# Reading a nanobody interface on oxalate–CoA ligase

A surface that mixes charged side chains, hydrophobic patches and backbone polar groups poses an awkward problem: a binder must cover the greasy parts while giving a partner to each polar group it strips of water. Our site, on oxalate–CoA ligase from Pentapetalae, is such a surface, and our binder is a nanobody. Every structure and binding outcome here comes from computation, not experiment.

Target sequence: MPNSPNKLRPPSEKISPIEVDAVLLSHPDIAQAVAFGIPDDKYGEEINCAVIPREGSNLDEAEVARFCKKNLAAFKVPKKVFITDSLPKTATGKIQRRIVSEHFLAQISTAKVPKFGA

Starting nanobody: QVQLVETGGGSVQAGDSLTLSCAASERLSDFSILGWYRQVPGKEREPVAALIVRTGETNYADSVEGRFTISRDNAKNTMYLRMSSLKPEDTAVYYCAAHEIDESGFFRIYWGQGTQVTVSS

The two are predicted to dock like this:
């Protein structure tokens, strides 16, 4: 009998979302990126990402995933990649990871990308 | 160490209402997201309801929209799932969950032990 849904793997606190962001942003066709955590039934927690492609690129989720597999340890590779046209930012242009994380984590369907006002 | 304890599960008839409670060992305001999930044996755990602590915004699975309500009482450190118009397909183990997201972007999720809800036709 499971005593905790997270017993199947260690907590993901050892994954730095900032490290994953940096790898994503090294891709020439990625303009903006943010990594965040989301619950996973089988593994407790998983990392996902949202990316804004550079204008004029044909970047898709499969290419982002392939790039991450080449540049990150397997457990750090985002399980899902969301292509989006907007991310929440401060007045200085910094992506507000907490707000992204809140909306994706609160979202009942992980296939949808939340709309952000700013 | 954060602890979440669900209560209020049980056996009811189709059409009945039931309210689940989840008491937290920490203030609810220390979390980013409060949520309820459910799991039928042999199937993946699925989200049912979520509440963003900062804004109060709620989200529900399509299958429970209009029938279930997530809420909280900050003074009691307790979140709730009010379930009405229950159907046999709502039969599952229900888990409360709380999410932390720290200033550095690291995240944690805390789970309760689960409570059984059984709805007979």

Numbering runs sequentially along each chain, not by an antibody scheme. Replacements are always in the binder, and each round edits the parent sequence, meaning the best design so far.

## 1. S104Y

S104Y puts an aromatic ring into CDR3. The starting design has no reliably modelled position on the target, so S104 has no assignable contacts. With this replacement, the binder is predicted to perform like the parent sequence. Its placement remains uncertain, and S104 stays.

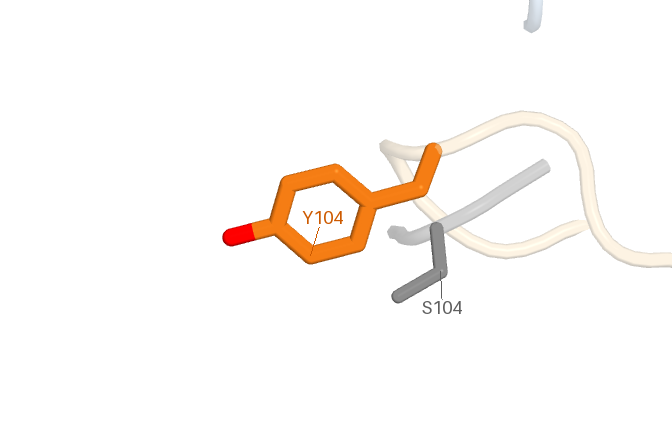
S104Y has no target residue near enough to draw; close-ups show old side chains in gray, new ones in orange and target residues in blue. Here and below, any dashes link polar atoms that lie close in one sampled model; the text counts only contacts that most of the models share.

## 2. G105F and F106V

G105F adds a ring to CDR3 while F106V removes the neighboring one; neither old residue has known contacts. What the pair produces is weaker predicted binding. With no trustworthy pose, the loss cannot be explained or divided between them, and both are dropped.

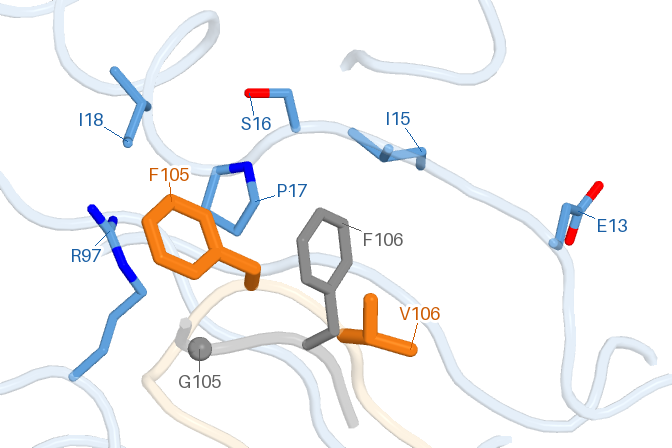
G105F and F106V are shown near target I15, P17 and R97.

## 3. G105M

G105M gives the same unplaced glycine a flexible hydrophobic side chain. Modelling suggests unchanged binding to the target. The docking is still unresolved, so we learn little about this position's surroundings and keep glycine.

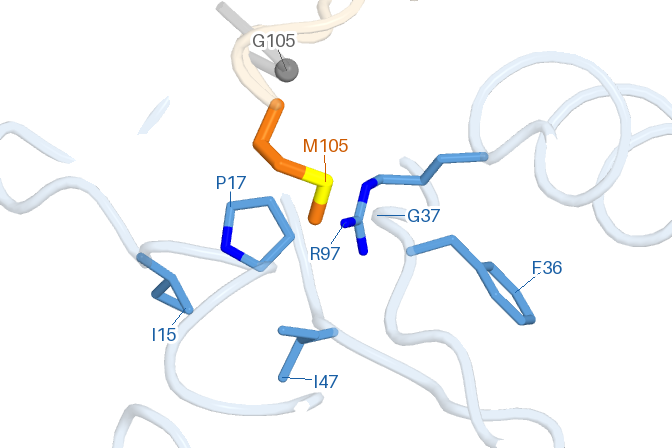
G105M is shown near target P17, F36 and I47, with the old binder laid onto the new pose.

## 4. S32R and I33Q

In CDR1, where contacts are equally unknown, S32R adds a positive charge and I33Q makes a hydrophobic position polar. The binder is predicted to underperform the parent sequence. No dependable interface emerges to explain why, and neither replacement is kept.

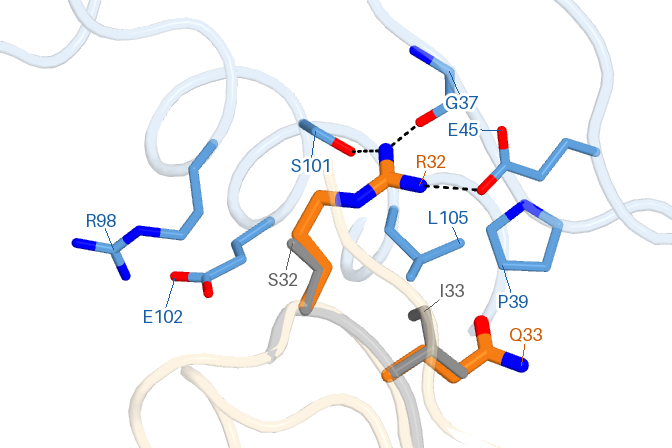
S32R and I33Q are shown near target R98, E102 and L105, with the old binder laid onto the new pose.

## 5. F107S

F107S trades a CDR3 ring, still without assignable contacts, for a small hydroxyl side chain. What it produces is tighter predicted binding. A credible pose now appears, with S107 hydrogen-bonding to E45 on a target strand. Serine probably fits where the ring was awkward, while giving the glutamate a polar partner. F107S enters the parent sequence.

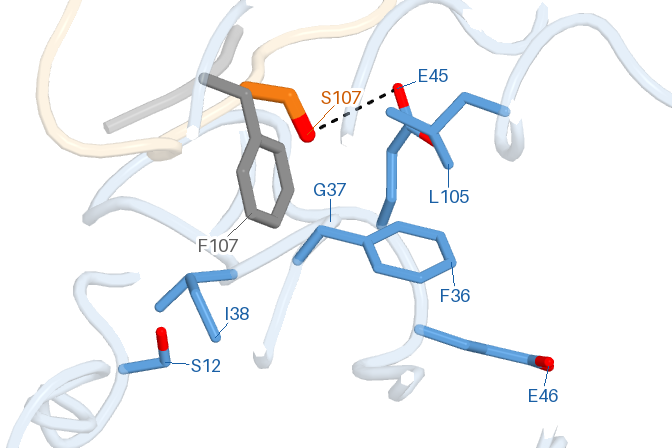
F107S is shown near target G37, I38 and E45.

## 6. I109Y

I109Y enlarges a CDR3 residue that rests against target E45. The calculation suggests essentially unchanged binding. Tyrosine lies against target N6 and P39 instead, and binder N59 gains contact with target I108. These exchanges apparently bring no net benefit, so I109 stays.

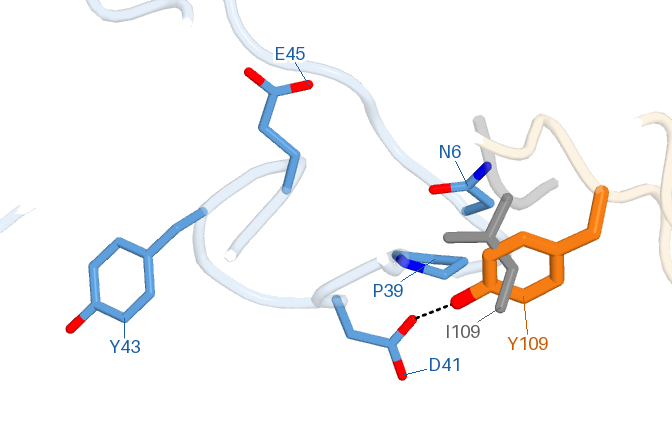
I109Y is shown near target N6, P39 and E45.

## 7. I109S

I109S shrinks the same neighbor of target E45 and makes it polar. The binder is predicted to perform about as well as the parent sequence. Serine only grazes target P39, and the binder repositions: its F106 meets target G37, E45 and I47, while its E103 loses a salt bridge to target R98. Gains and losses may cancel, and the replacement is not kept.

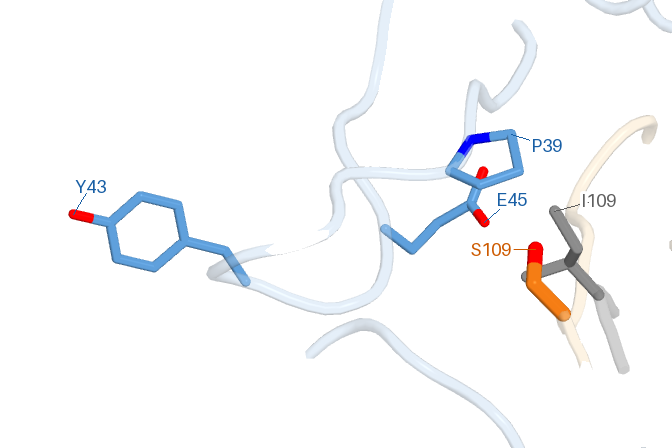
I109S is shown near target P39, Y43 and E45.

## 8. N59M and G105Y

N59M replaces a CDR2 residue that hydrogen-bonds to the backbone of target A106. G105Y replaces a glycine whose backbone bonds to that of target I38. Together they produce far weaker predicted binding, and the model can no longer place the binder reliably. Methionine cannot reproduce asparagine's side-chain bond, and tyrosine may disturb the backbone pairing; either could be responsible. Both are dropped.

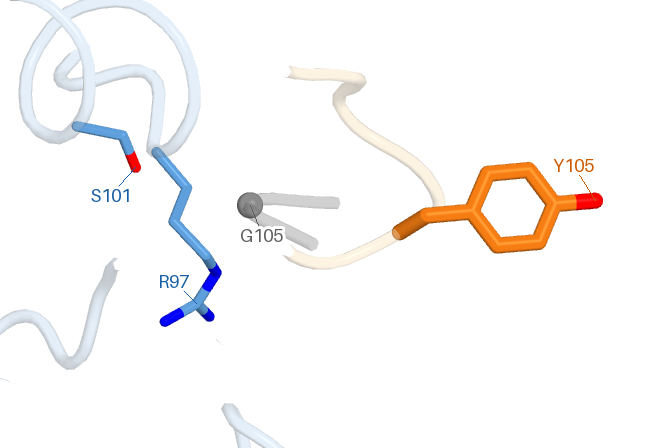
G105Y is shown near target R97 and S101, with the variant laid onto the earlier design's pose.

## 9. I33V and F106H

I33V trims a side chain touching target helix residues E102, L105 and A106. F106H makes a polar ring of one lying against target P17 and I38. Modelling suggests far better binding.

V33 keeps the same partners. H106 contacts target P17 and E45, and hydrogen-bonds to both E45 and the I15 backbone. As the binder resettles, S32 bonds to target R98, I52 meets target H103 and H99 meets target L105. Target R98 loses its packing with binder I101 and its salt bridge with binder E103.

Histidine plausibly suits this spot because it offers a ring and hydrogen bonds together, but the round cannot separate its contribution from valine's. Both join the parent sequence.

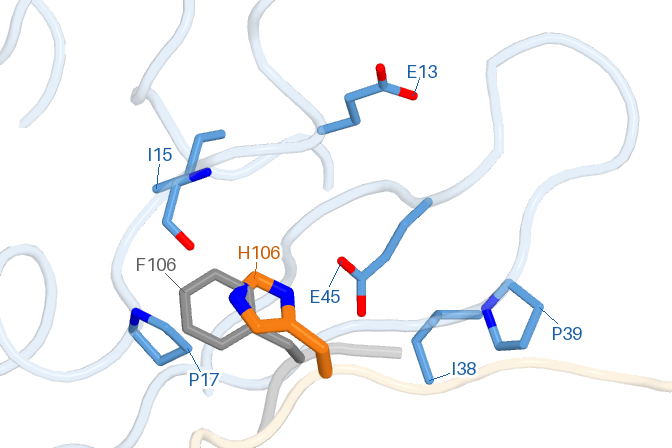
F106H is shown near target I15, P17 and E45.

## 10. G105I

G105I adds a branched side chain to the glycine, which now pairs backbone to backbone with target G37. The binder is predicted to underperform the parent sequence. Isoleucine keeps that pairing and touches target I15, P17, F36 and I47, but binder H106 loses its bond to the I15 backbone. The added bulk may displace this neighbor, costing more than the packing earns. Glycine stays.

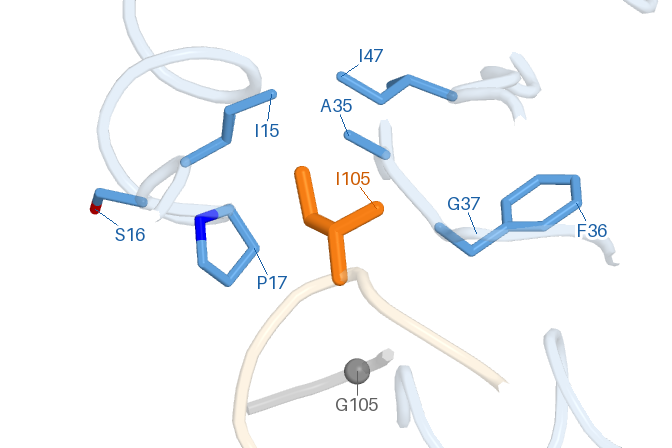
G105I is shown near target I15, P17, F36, G37 and I47.

## 11. I109T

I109T puts a smaller, polar residue in place of the isoleucine, now resting on target P39. What it produces is much the same predicted binding. Threonine only brushes P39. With tyrosine and serine also neutral, this position appears to contribute little, and I109 remains.

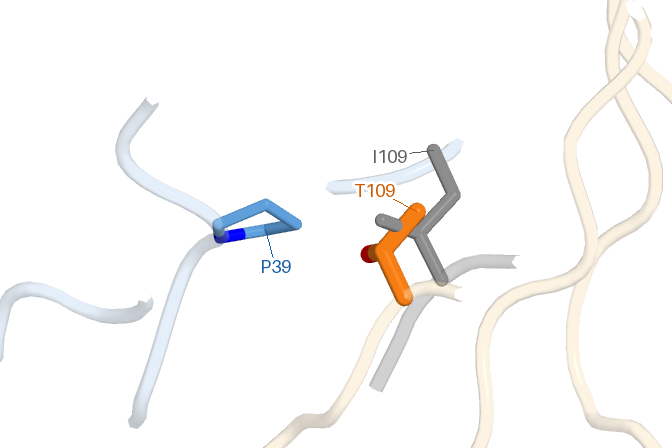
I109T is shown near target P39.

## 12. R54Y

R54Y replaces a CDR2 arginine that lies along target I99 and E102 and forms a salt bridge with the latter. The calculation suggests far poorer binding. Tyrosine makes no persistent contact with the target. Arginine probably serves twice here, packing with its long stem and pairing charges with its tip. It is retained.

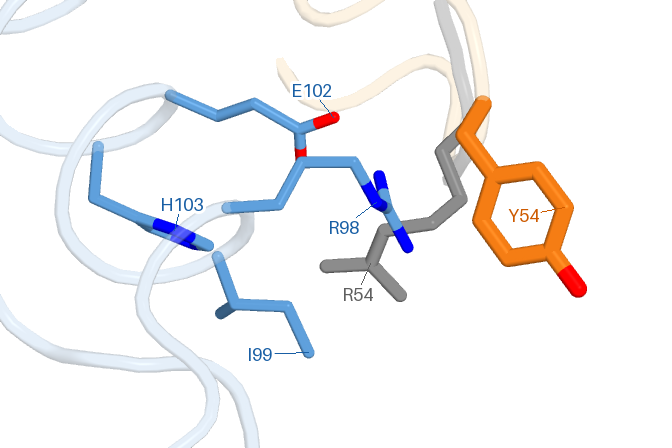
R54Y is shown near target I99 and E102.

## 13. R54W

R54W offers a larger ring in place of the same packing and salt bridge. The binder is predicted to fall far short of the parent sequence. Tryptophan also finds no lasting partner, and a new bond from binder S107 to the target I38 backbone does not compensate. Aromatic bulk seems no substitute for arginine's reach and charge, so R54 stays.

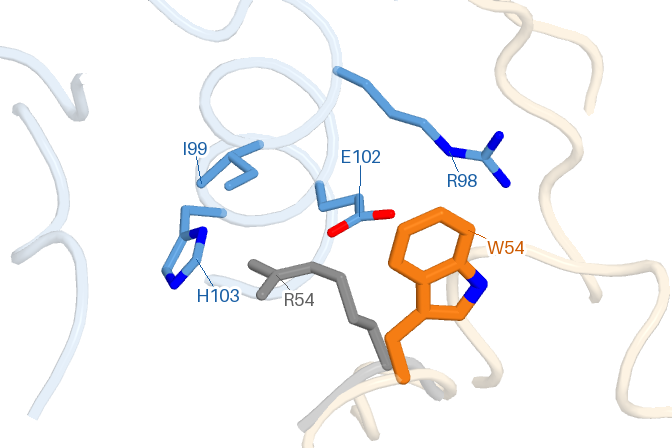
R54W is shown near target I99, E102 and H103.

## 14. I101F

I101F enlarges a CDR3 residue that touches target S101, E102 and L105 and bonds through its backbone to target R98. What it produces is weaker predicted binding. Phenylalanine keeps those packing partners but loses the bond. Binder V33 also loses contact with target L105, and R54 its packing against target E102. The ring may wedge the binder away from the helix, and it is not kept.

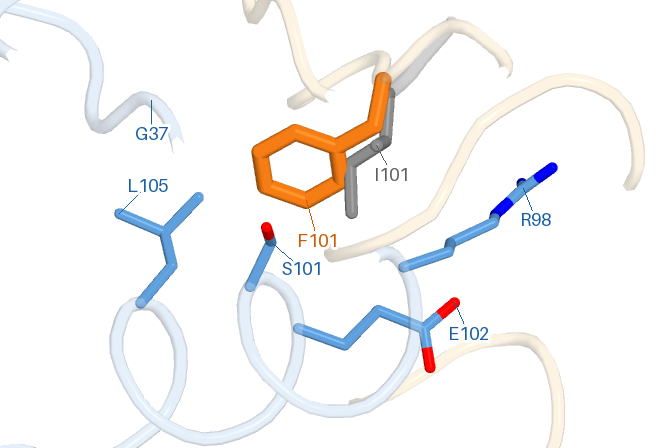
I101F is shown near target R98, S101, E102 and L105.

## 15. D102E

D102E lengthens an acidic CDR3 side chain that has no consistent target contact. Modelling suggests better binding. The new glutamate has no regular partner either, so the contacts do not explain the gain. D102E enters the parent sequence.

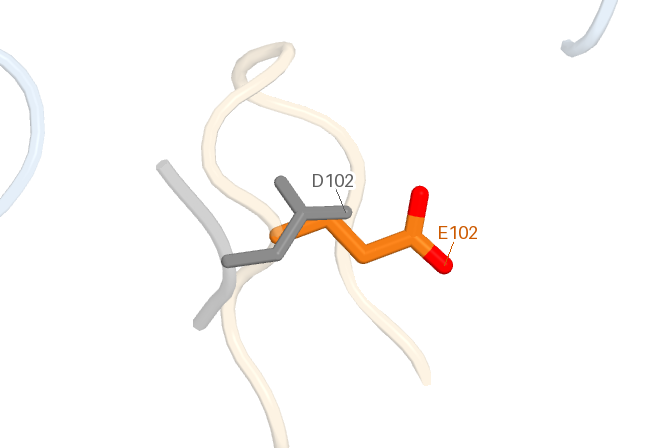
D102E is shown with no target residue close enough to draw.

## 16. H106S and S107F

H106S removes the ring that touches target P17 and bonds to target E45 and the I15 backbone. S107F replaces a serine that bonds to the target G37 backbone and, through its own backbone, to E45. The binder is predicted to underperform the parent sequence by a wide margin.

S106 scarcely reaches target E45, while F107 lies across target G37, I38, P39 and E45 without serine's bonds. Binder E44 also comes near the like-charged target D41. The lost hydrogen bonds are a likely cause, though neither replacement is isolated here. Both are dropped.

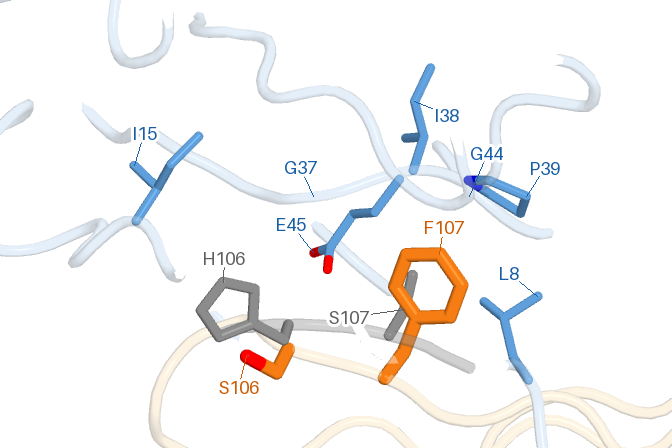
H106S and S107F are shown near target I15, G37, P39 and E45.

## 17. I52F

I52F enlarges a CDR2 residue nestled against target E102, H103 and A106. What it produces is far weaker predicted binding. The pose becomes unreliable, so there are no new contacts to read. A rigid ring may simply not fit against this helix face, and isoleucine stays.

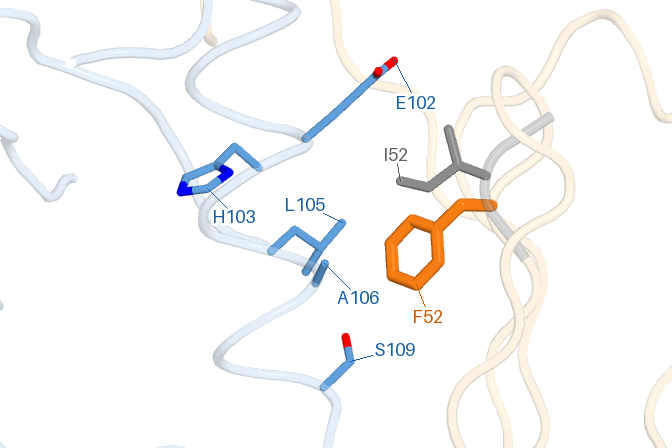
I52F is shown near target E102, H103 and A106.

## 18. S107N

S107N puts a somewhat larger polar group at the serine that bonds to target G37 and E45. The calculation suggests far poorer binding. Asparagine keeps the backbone bond to E45 and touches target P39 and L105, but loses the G37 bond; binder N59 also loses contact with target I108. Polarity alone seems insufficient. As with phenylalanine, size is the likely difficulty, and S107 stays.

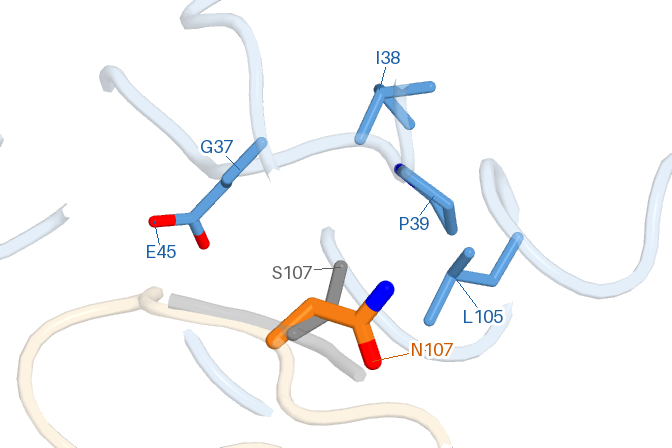
S107N is shown near target G37, P39, E45 and L105.

## 19. S32G and G105R

S32G removes the hydroxyl that bonds to target R98, and G105R adds a long cation at the glycine paired with target G37. The binder is predicted to do far worse than the parent sequence. G32 hardly meets R98, while R105 loses the backbone pairing and approaches the positive target K14. Binder N59 and H106 also lose their packing with target I108 and P17, respectively. Lost bonds and repulsion could both contribute, and neither replacement is kept.

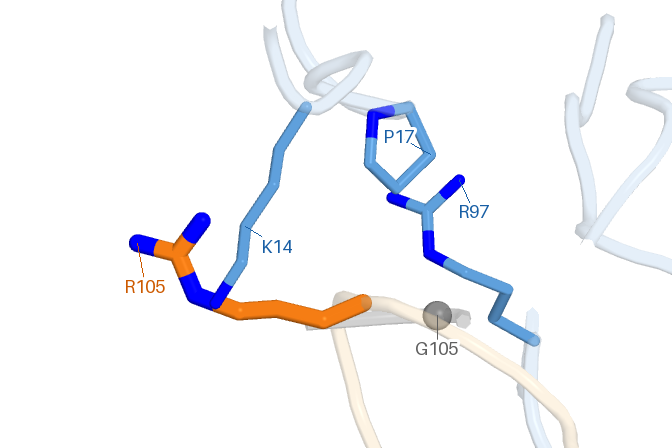
G105R is shown near target K14, P17 and R97.

## What this target wants from a binder

The best design comes from round 15 and carries I33V, D102E, F106H and F107S. It has a confidently modelled interface and is predicted to bind far better than the start.

Final nanobody: QVQLVETGGGSVQAGDSLTLSCAASERLSDFSVLGWYRQVPGKEREPVAALIVRTGETNYADSVEGRFTISRDNAKNTMYLRMSSLKPEDTAVYYCAAHEIEESGHSRIYWGQGTQVTVSS

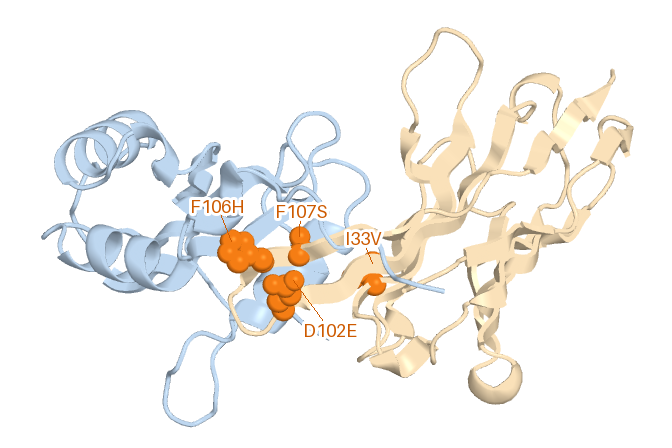
The final complex shows the target in pale blue, the binder in pale orange and side chains that differ from the start as orange spheres.

Along the target's strands and neighboring loop, the predictions favor precise hydrogen bonding from CDR3. Binder G105 pairs with the G37 backbone, H106 supplies a polar ring to I15, P17 and E45, and the small S107 bonds to G37 and E45. No replacement tried at binder position 105 improves on glycine, although methionine is neutral before a pose is established.

Against the target helix spanning R98 to A106, the predictions favor aliphatic side chains at binder positions 33, 52 and 101, with R54 reaching target E102. Binder S32 and N59 add hydrogen bonds to target R98 and A106, though neither is tested alone. Binder H99, A50 and framework P47 add untested packing against target L105, A106 and I108, respectively. Within the binder, position 109 is tolerant, and glutamate is preferred to aspartate at 102 for reasons the contacts do not reveal.

The predictions argue against aromatic rings at binder positions 52, 54 and 101, against enlarging S107 and, less certainly, against positive charge near target K14. Above all, they disfavor extra packing bought at the cost of an existing hydrogen bond.